Target, a DUF5348 domain-containing protein from Weeksellaceae: MTEYHVIFEVLKIEQELEQGSTIQIGERFVGLYYLDNKEIHFTDDNGQEWIFYDGDTCSIISKI

Starting design, an 88-residue minibinder: SKFASYLLNFKRMKDVLRSLSKISMTYILKLLLEKIKDDPELFEKLKAVEDLFVANIGNLSESIVKKLEKKIDEVIDVAEEKVKEENQ

Predicted structure:
């Protein structure tokens, strides 16, 4: 096991928003947290892939 | 135990009901329903949460959120009973 789901809150948006993507600072999502590289992967409603880092671009609230 | 894990997930879901994005809430509900599908009592109770949430996803009034919280409490109560049964 090297990954699990987490609930996280967006703190910074460092990727450019693709056309139709609307995520905002302060929103909470479920993503996949990979222990090996400490990346949280999330795909938004528009299909844009996001990578967040705990303690930097997002804050982990809990794991699932 | 599996029921203790489910219990934690139900409590977390309740805690973030008011703040978690609707896409992620839908995702959690589907994940949890799949995990508990072999327990008919839990499945029925959690399915009622999903049905109410989806039916009102366009406008989650305070009245609906309170109903959702109450239904999640029912799921938690059933899960707590199953944890106690495992520990006897």
């Amino acid at each position: 096991m090297t990954e699990y789901h987490v609930i996280f809150e967006v703190l910074k948006i460092e990727q450019e928003l693709e056309q139709g993507s609307t995520i905002q600072i302060g929103e909470r999502f479920v993503g996949l947290y990979y222990l090996d590289n400490k990346e949280i992967h999330f795909t938004d409603d528009n299909g844009q892939e996001w990578i967040f880092y705990d303690g930097d671009t997002c804050s982990i609230i809990s794991k699932i | 135990s599996k029921f203790a894990s489910y219990l934690l997930n139900f409590k977390r879901m309740k805690d973030v009901l008011r703040s978690l994005s609707k896409i992620s809430m839908t995702y959690i509900l589907k994940l949890l329903l799949e995990k508990i599908k072999d327990d008919p009592e839990l499945f029925e109770k959690l399915k009622a949460v999903e049905d109410l949430f989806v039916a009102n996803i366009g406008n989650l009034s305070e009245s609906i959120v309170k109903k959702l919280e109450k239904k999640i409490d029912e799921v938690i109560d059933v899960a707590e009973e199953k944890v106690k049964e495992e520990n006897q």

The site lies mostly on the target's strands, where nonpolar Ile7, Phe29 and Val30 are joined by His5, Arg28, Ser62 and Lys63, with Asp45 and Ile64 in loops. The binder meets it with helix 1, helix 2 and the loop between them. All structures and binding outcomes here are computed, and none is measured. Each change is made to, and compared with, the best design so far, called the working design.

## Design 1: S24V

The S24V variant is predicted to bind the target worse. Binder Ser24, in helix 2, rests against target Phe29 and Val30 and hydrogen-bonds to the Val30 backbone. The variant has no reliable pose, but valine is bulkier and lacks a hydroxyl, and either difference could matter.

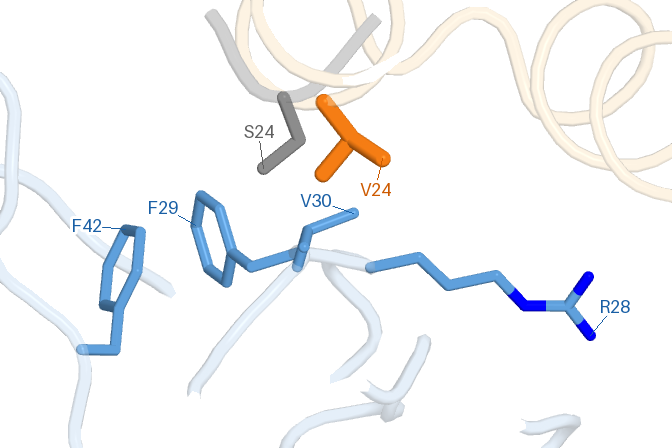
S24V, overlaid on the earlier pose, near target Arg28, Phe29, Val30 and Phe42, with the old side chain gray, the new one orange and target residues blue. Dashes in these pictures mark polar contacts in a single prediction; the discussion ignores those that don't recur across predictions.

## Design 2: R12H

Introducing R12H brings a decline in predicted binding. In helix 1, binder Arg12 lies against target Ser62 and Lys63 and hydrogen-bonds to the Lys63 backbone. A short, rigid ring may follow this surface poorly, although the variant cannot be placed with confidence.

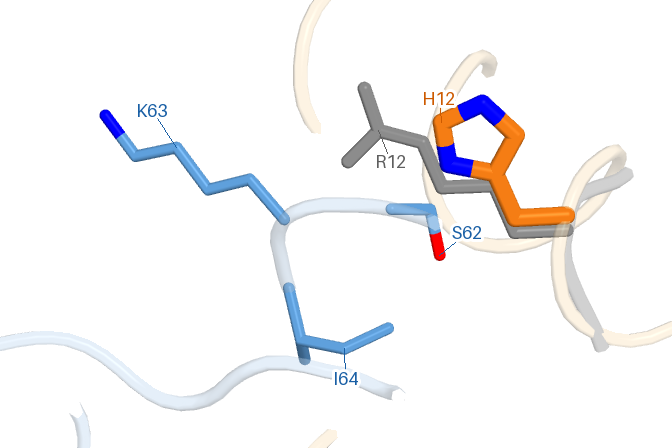
R12H beside target Ser62, Lys63 and Ile64.

## Design 3: L31G

Modelled engagement of the target by the L31G variant wanes. Binder Leu31, in helix 2, touches target His5, and no dependable pose emerges without it. Glycine removes the contacting side chain and may also loosen the helix.

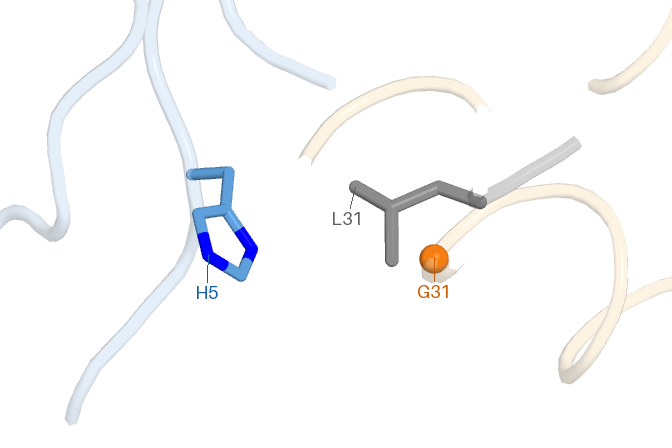
L31G beside target His5.

## Design 4: L20M

When evaluated, L20M hurts predicted binding. Leu20, in the binder's loop, sits against target Arg28, Phe29 and Val30. Methionine is also nonpolar, though longer and more flexible, and the variant's placement is too uncertain to explain the loss.

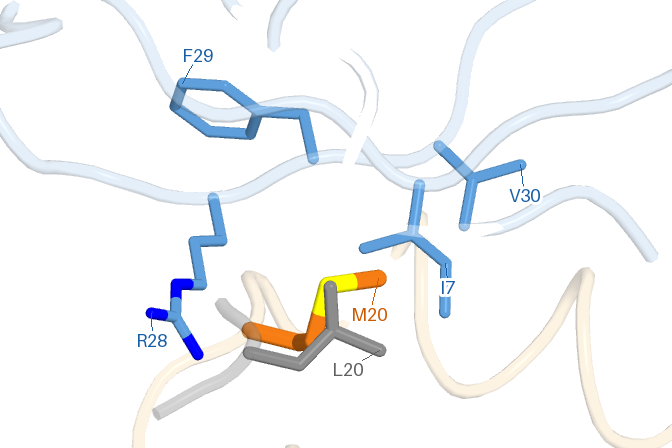
L20M with target Ile7, Arg28, Phe29 and Val30.

## Design 5: I28L

The I28L variant is expected to bind the target far better, and becomes the working design. In helix 2, binder Ile28 contacts target Ile7, Val30 and Ile64, whereas leucine contacts only Ile64, so the contacts do not explain the gain. Leucine branches farther from the backbone and generally suits helices better, which may contribute.

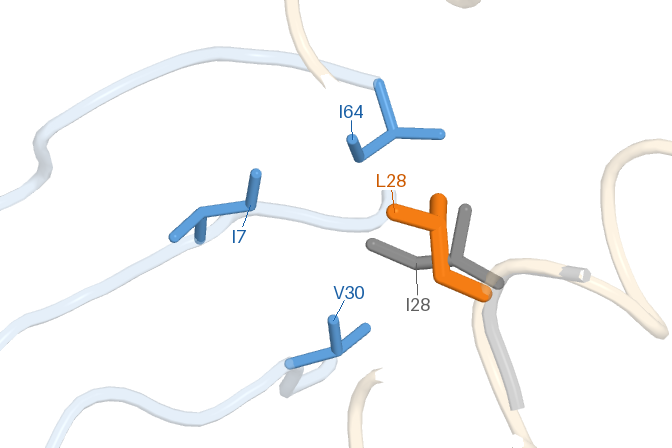
I28L with target Ile7, Val30 and Ile64.

## Design 6: S24W

Introducing S24W brings a steep decline in computed binding. The variant has no trustworthy pose. Tryptophan is probably much too large for the place where binder Ser24 meets target Phe29 and the Val30 backbone.

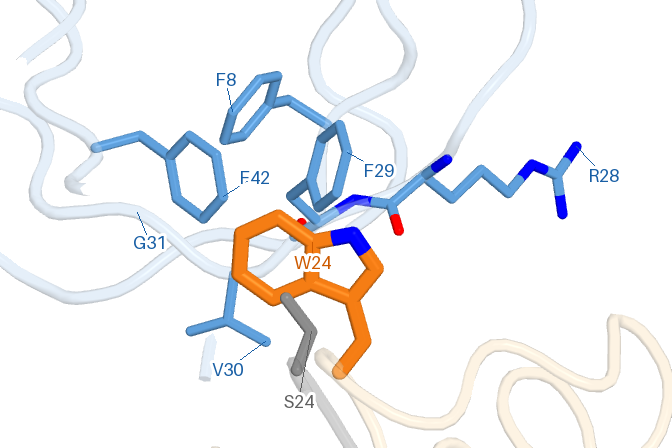
S24W, overlaid on the earlier pose, among target residues including Phe8, Phe29, Val30 and Phe42.

## Design 7: S19Y

Predicted engagement of the target by the S19Y variant falls sharply. Binder Ser19, at the end of helix 1, touches and hydrogen-bonds to target Arg28. Tyrosine carries its hydroxyl on a large ring that may not fit here, but no reliable pose is available to show this.

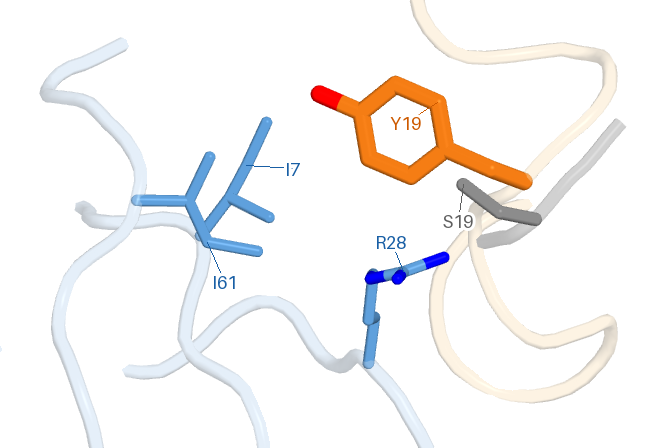
S19Y with target Ile7, Arg28 and Ile61.

## Design 8: S19D

On evaluation, S19D greatly hurts modelled binding. In place of serine's contacts with target Arg28, binder Asp19 hydrogen-bonds to that residue's backbone and lies against target Glu27. Repulsion between the neighbouring negative charges plausibly adds to the cost of a larger side chain.

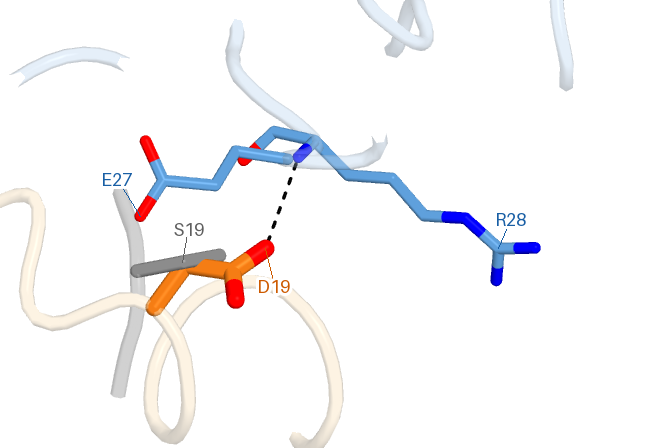
S19D near target Glu27 and Arg28, with the old binder overlaid on the new pose.

## Design 9: R12L

The R12L variant is predicted to bind the target far better, and the change is kept alongside I28L. Just before the change, binder Arg12 contacts target Ile7 and Ser62, and leucine keeps the same partners. A compact aliphatic side chain probably suits nonpolar Ile7 better than a long, charged one.

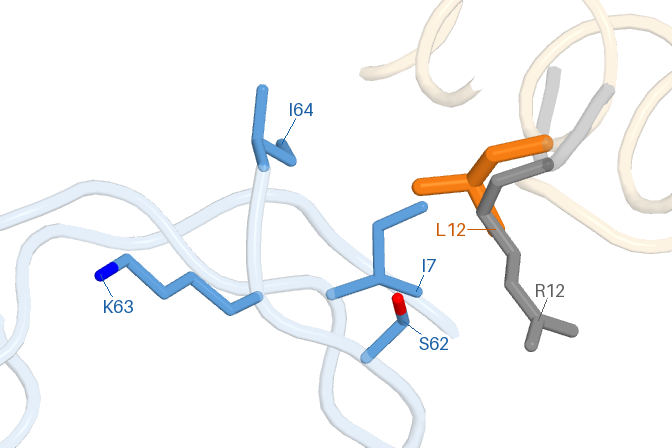
R12L with target Ile7, Ser62, Lys63 and Ile64.

## Design 10: Y27I

Introducing Y27I gives a decline in expected binding. Binder Tyr27, in helix 2, contacts target His5 and Val30 and hydrogen-bonds to His5. Isoleucine reaches only Val30, and binder Ile23 also loses target Phe29. In this pose, the interaction with His5 appears to be worth keeping.

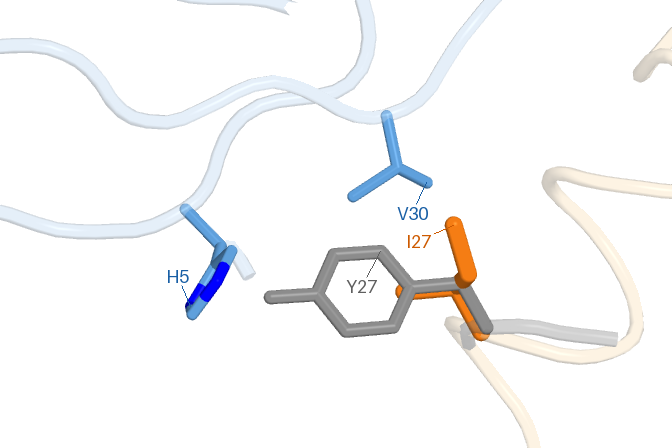
Y27I beside target His5 and Val30.

## Design 11: I23L

Computed engagement of the target by the I23L variant weakens. Binder Ile23, early in helix 2, touches target Phe29 and Asp45, while leucine meets Phe42, Asp44 and Asp45. Trading Phe29 for more acidic surroundings may disfavor a nonpolar side chain, even though binder Ser19 gains contact with target Arg28.

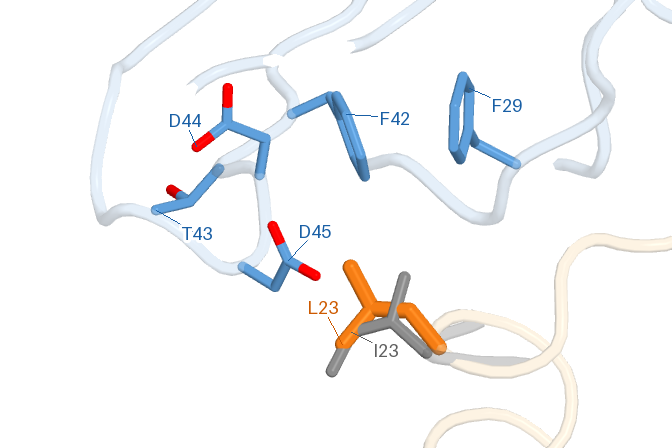
I23L with target Phe29, Phe42, Thr43, Asp44 and Asp45.

## Design 12: L20V

When assessed, L20V severely hurts predicted binding. Binder Val20 touches target Ile7 instead of Arg28, Phe29 and Val30. Binder Ser21 also loses a hydrogen bond to the target Arg28 backbone, and binder Ile23 leaves Phe29. Valine's branching close to the backbone may distort the loop.

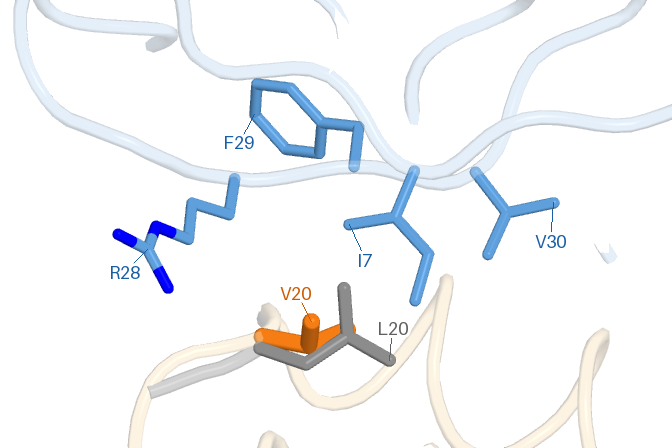
L20V with target Ile7, Arg28, Phe29 and Val30.

## Design 13: S24T

The S24T variant is modelled as binding the target far worse. Binder Thr24 still touches target Phe29 and Val30, but the hydrogen bond to the Val30 backbone is gone and the pose shifts. The added methyl group probably crowds this close approach.

Along helix 1, binder Asn9 gains a hydrogen bond to target Ser62, binder Asp15 forms a salt bridge with target Arg28, and binder Leu12 moves from target Ser62 to Ile61. Meanwhile, binder Val16 loses target Ile7, and binder Ser19 loses its hydrogen bond to Arg28.

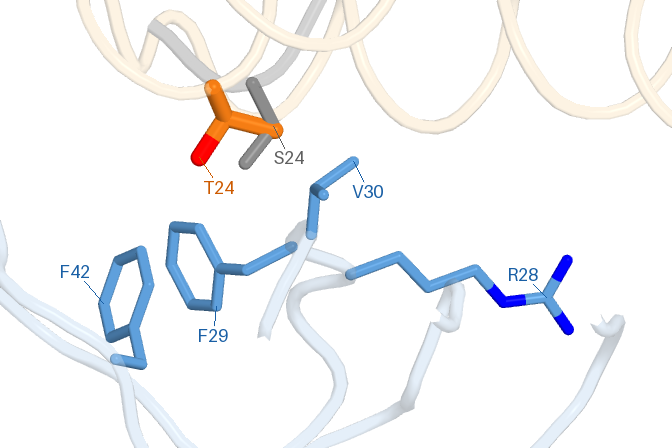
S24T with target Arg28, Phe29, Val30 and Phe42.

## Design 14: L12F

Introducing L12F produces a large drop in predicted binding. Binder Leu12 rests on target Ile7 and Ser62, whereas the variant has no convincing placement. Together with the histidine result, this suggests that rings fit poorly here and that nonpolar character alone is not enough.

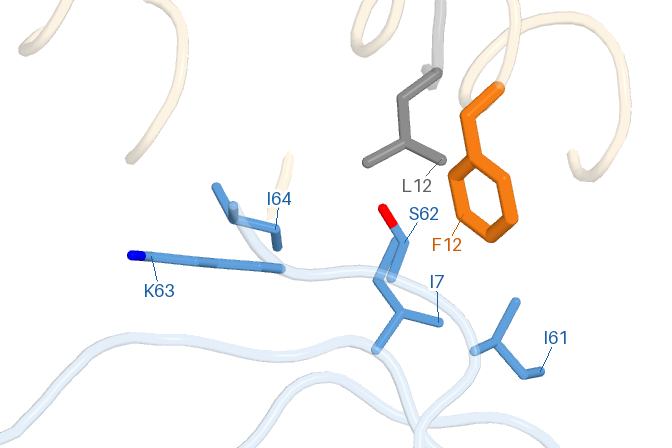
L12F with target Ile7 and Ile61 through Ile64.

## Design 15: L20G

Predicted engagement of the target by the L20G variant strengthens, and the change joins the working design. Leucine's contacts with target Arg28, Phe29 and Val30 disappear, and binder Gly20 only grazes target Asp45.

The pose shifts, bringing binder Leu8 against target Ser62 and letting binder Asn9 hydrogen-bond to Ser62 and the target Lys63 backbone. Binder Leu12 leaves Ser62, while binder Ser19 and the Ser21 backbone lose hydrogen bonds to target Arg28. Glycine may allow a loop shape that leucine, methionine and valine resist, so that helix 1 settles more favorably.

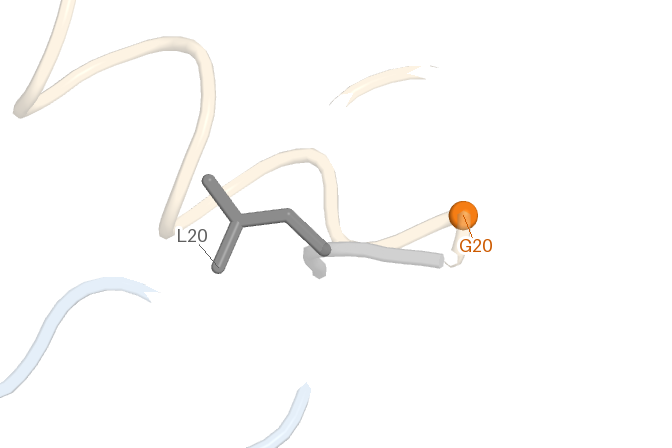
L20G, with the old binder overlaid on the new pose and no target residue near enough to draw.

## Design 16: Y27I

Evaluated in this background, Y27I helps predicted binding and is carried forward. Binder Tyr27 now touches only target Val30, whereas isoleucine touches both His5 and Val30. The contrast with design 10 probably arises because tyrosine, in the shifted pose, no longer has a hydrogen bond to lose.

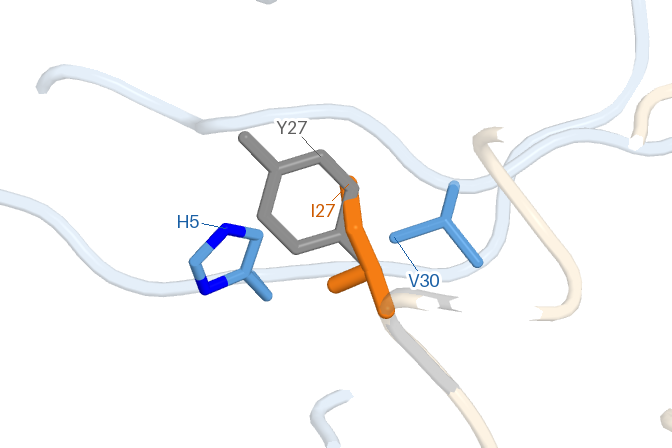
Y27I with target His5 and Val30.

## Design 17: K22H

The K22H variant is expected to bind the target about equally well, and the working design keeps lysine. At this position in binder helix 2, both residues touch target Asp45 and hydrogen-bond to it through their own backbone, which may be why the exchange matters little.

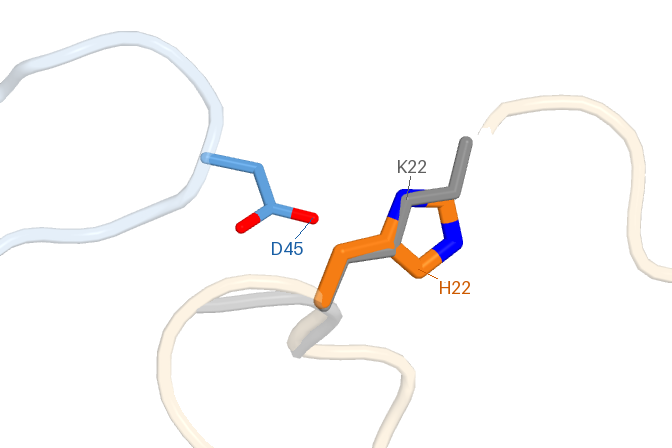
K22H beside target Asp45.

## Design 18: S24T

Introducing S24T into the current working design brings a decline in modelled binding. This time threonine keeps serine's contacts with target Phe29 and Val30, including the backbone hydrogen bond. Binder Ser21 gains a hydrogen bond to target Asp45, and binder Leu28 reaches Val30. However, binder Lys22 stops resting against Asp45, and binder Ile27 loses target His5 and Val30, suggesting that the extra methyl group disturbs nearby packing.

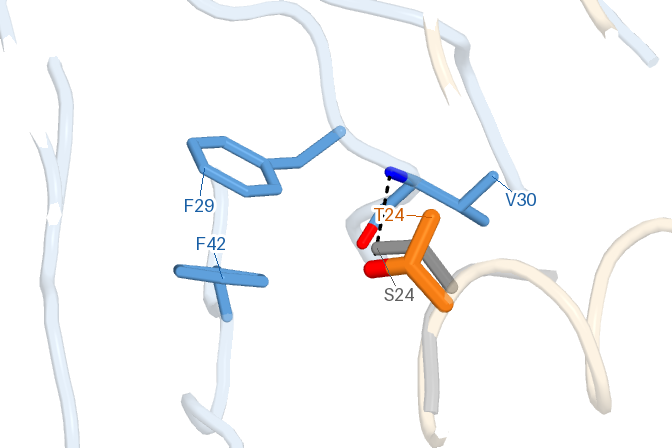
S24T with target Phe29, Val30 and Phe42.

## The final design and what the target favors

The best design overall is R12L+L20G+Y27I+I28L. It is predicted to bind far better than the start, and its interface is modelled with confidence.

Final sequence: SKFASYLLNFKLMKDVLRSGSKISMTILLKLLLEKIKDDPELFEKLKAVEDLFVANIGNLSESIVKKLEKKIDEVIDVAEEKVKEENQ

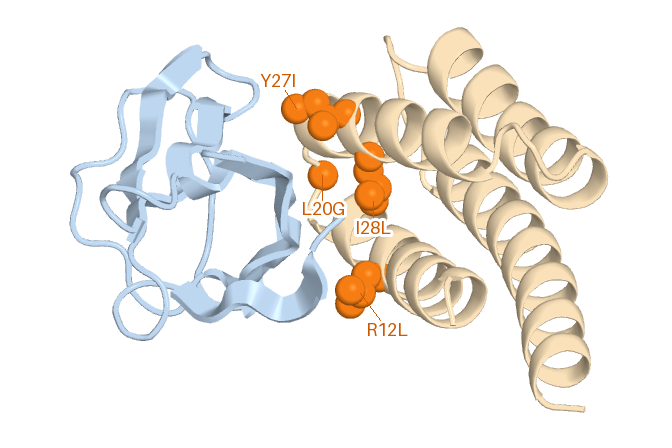
The whole final complex, with the target pale blue, the binder pale orange and side chains that differ from the start as orange spheres.

On binder helix 2, the predictions favor a small polar residue among aliphatic ones. Ser24 hydrogen-bonds to the target Val30 backbone and outperforms valine, threonine and tryptophan. Leucine is preferred at position 28, against target Ile7 and Ile64, and at 31, against His5 and Ile64. Isoleucine is preferred at 23, beside target Thr43 and Asp45. At 27, isoleucine suits the pose adopted with glycine at loop position 20, while tyrosine does better where it can hydrogen-bond to target His5.

On helix 1, the predictions favor leucine at 12, against target Ile7 and Ile61, and serine at 19, beside target Glu27 and the Arg28 backbone. Binder Asn9 hydrogen-bonds to target Ser62 and Lys63, and binder Asp15 pairs with target Arg28, although no change tests either position. The predictions argue against rings at 12, bulk or negative charge at 19, methionine or valine at 20, larger side chains at 24, and glycine at 31.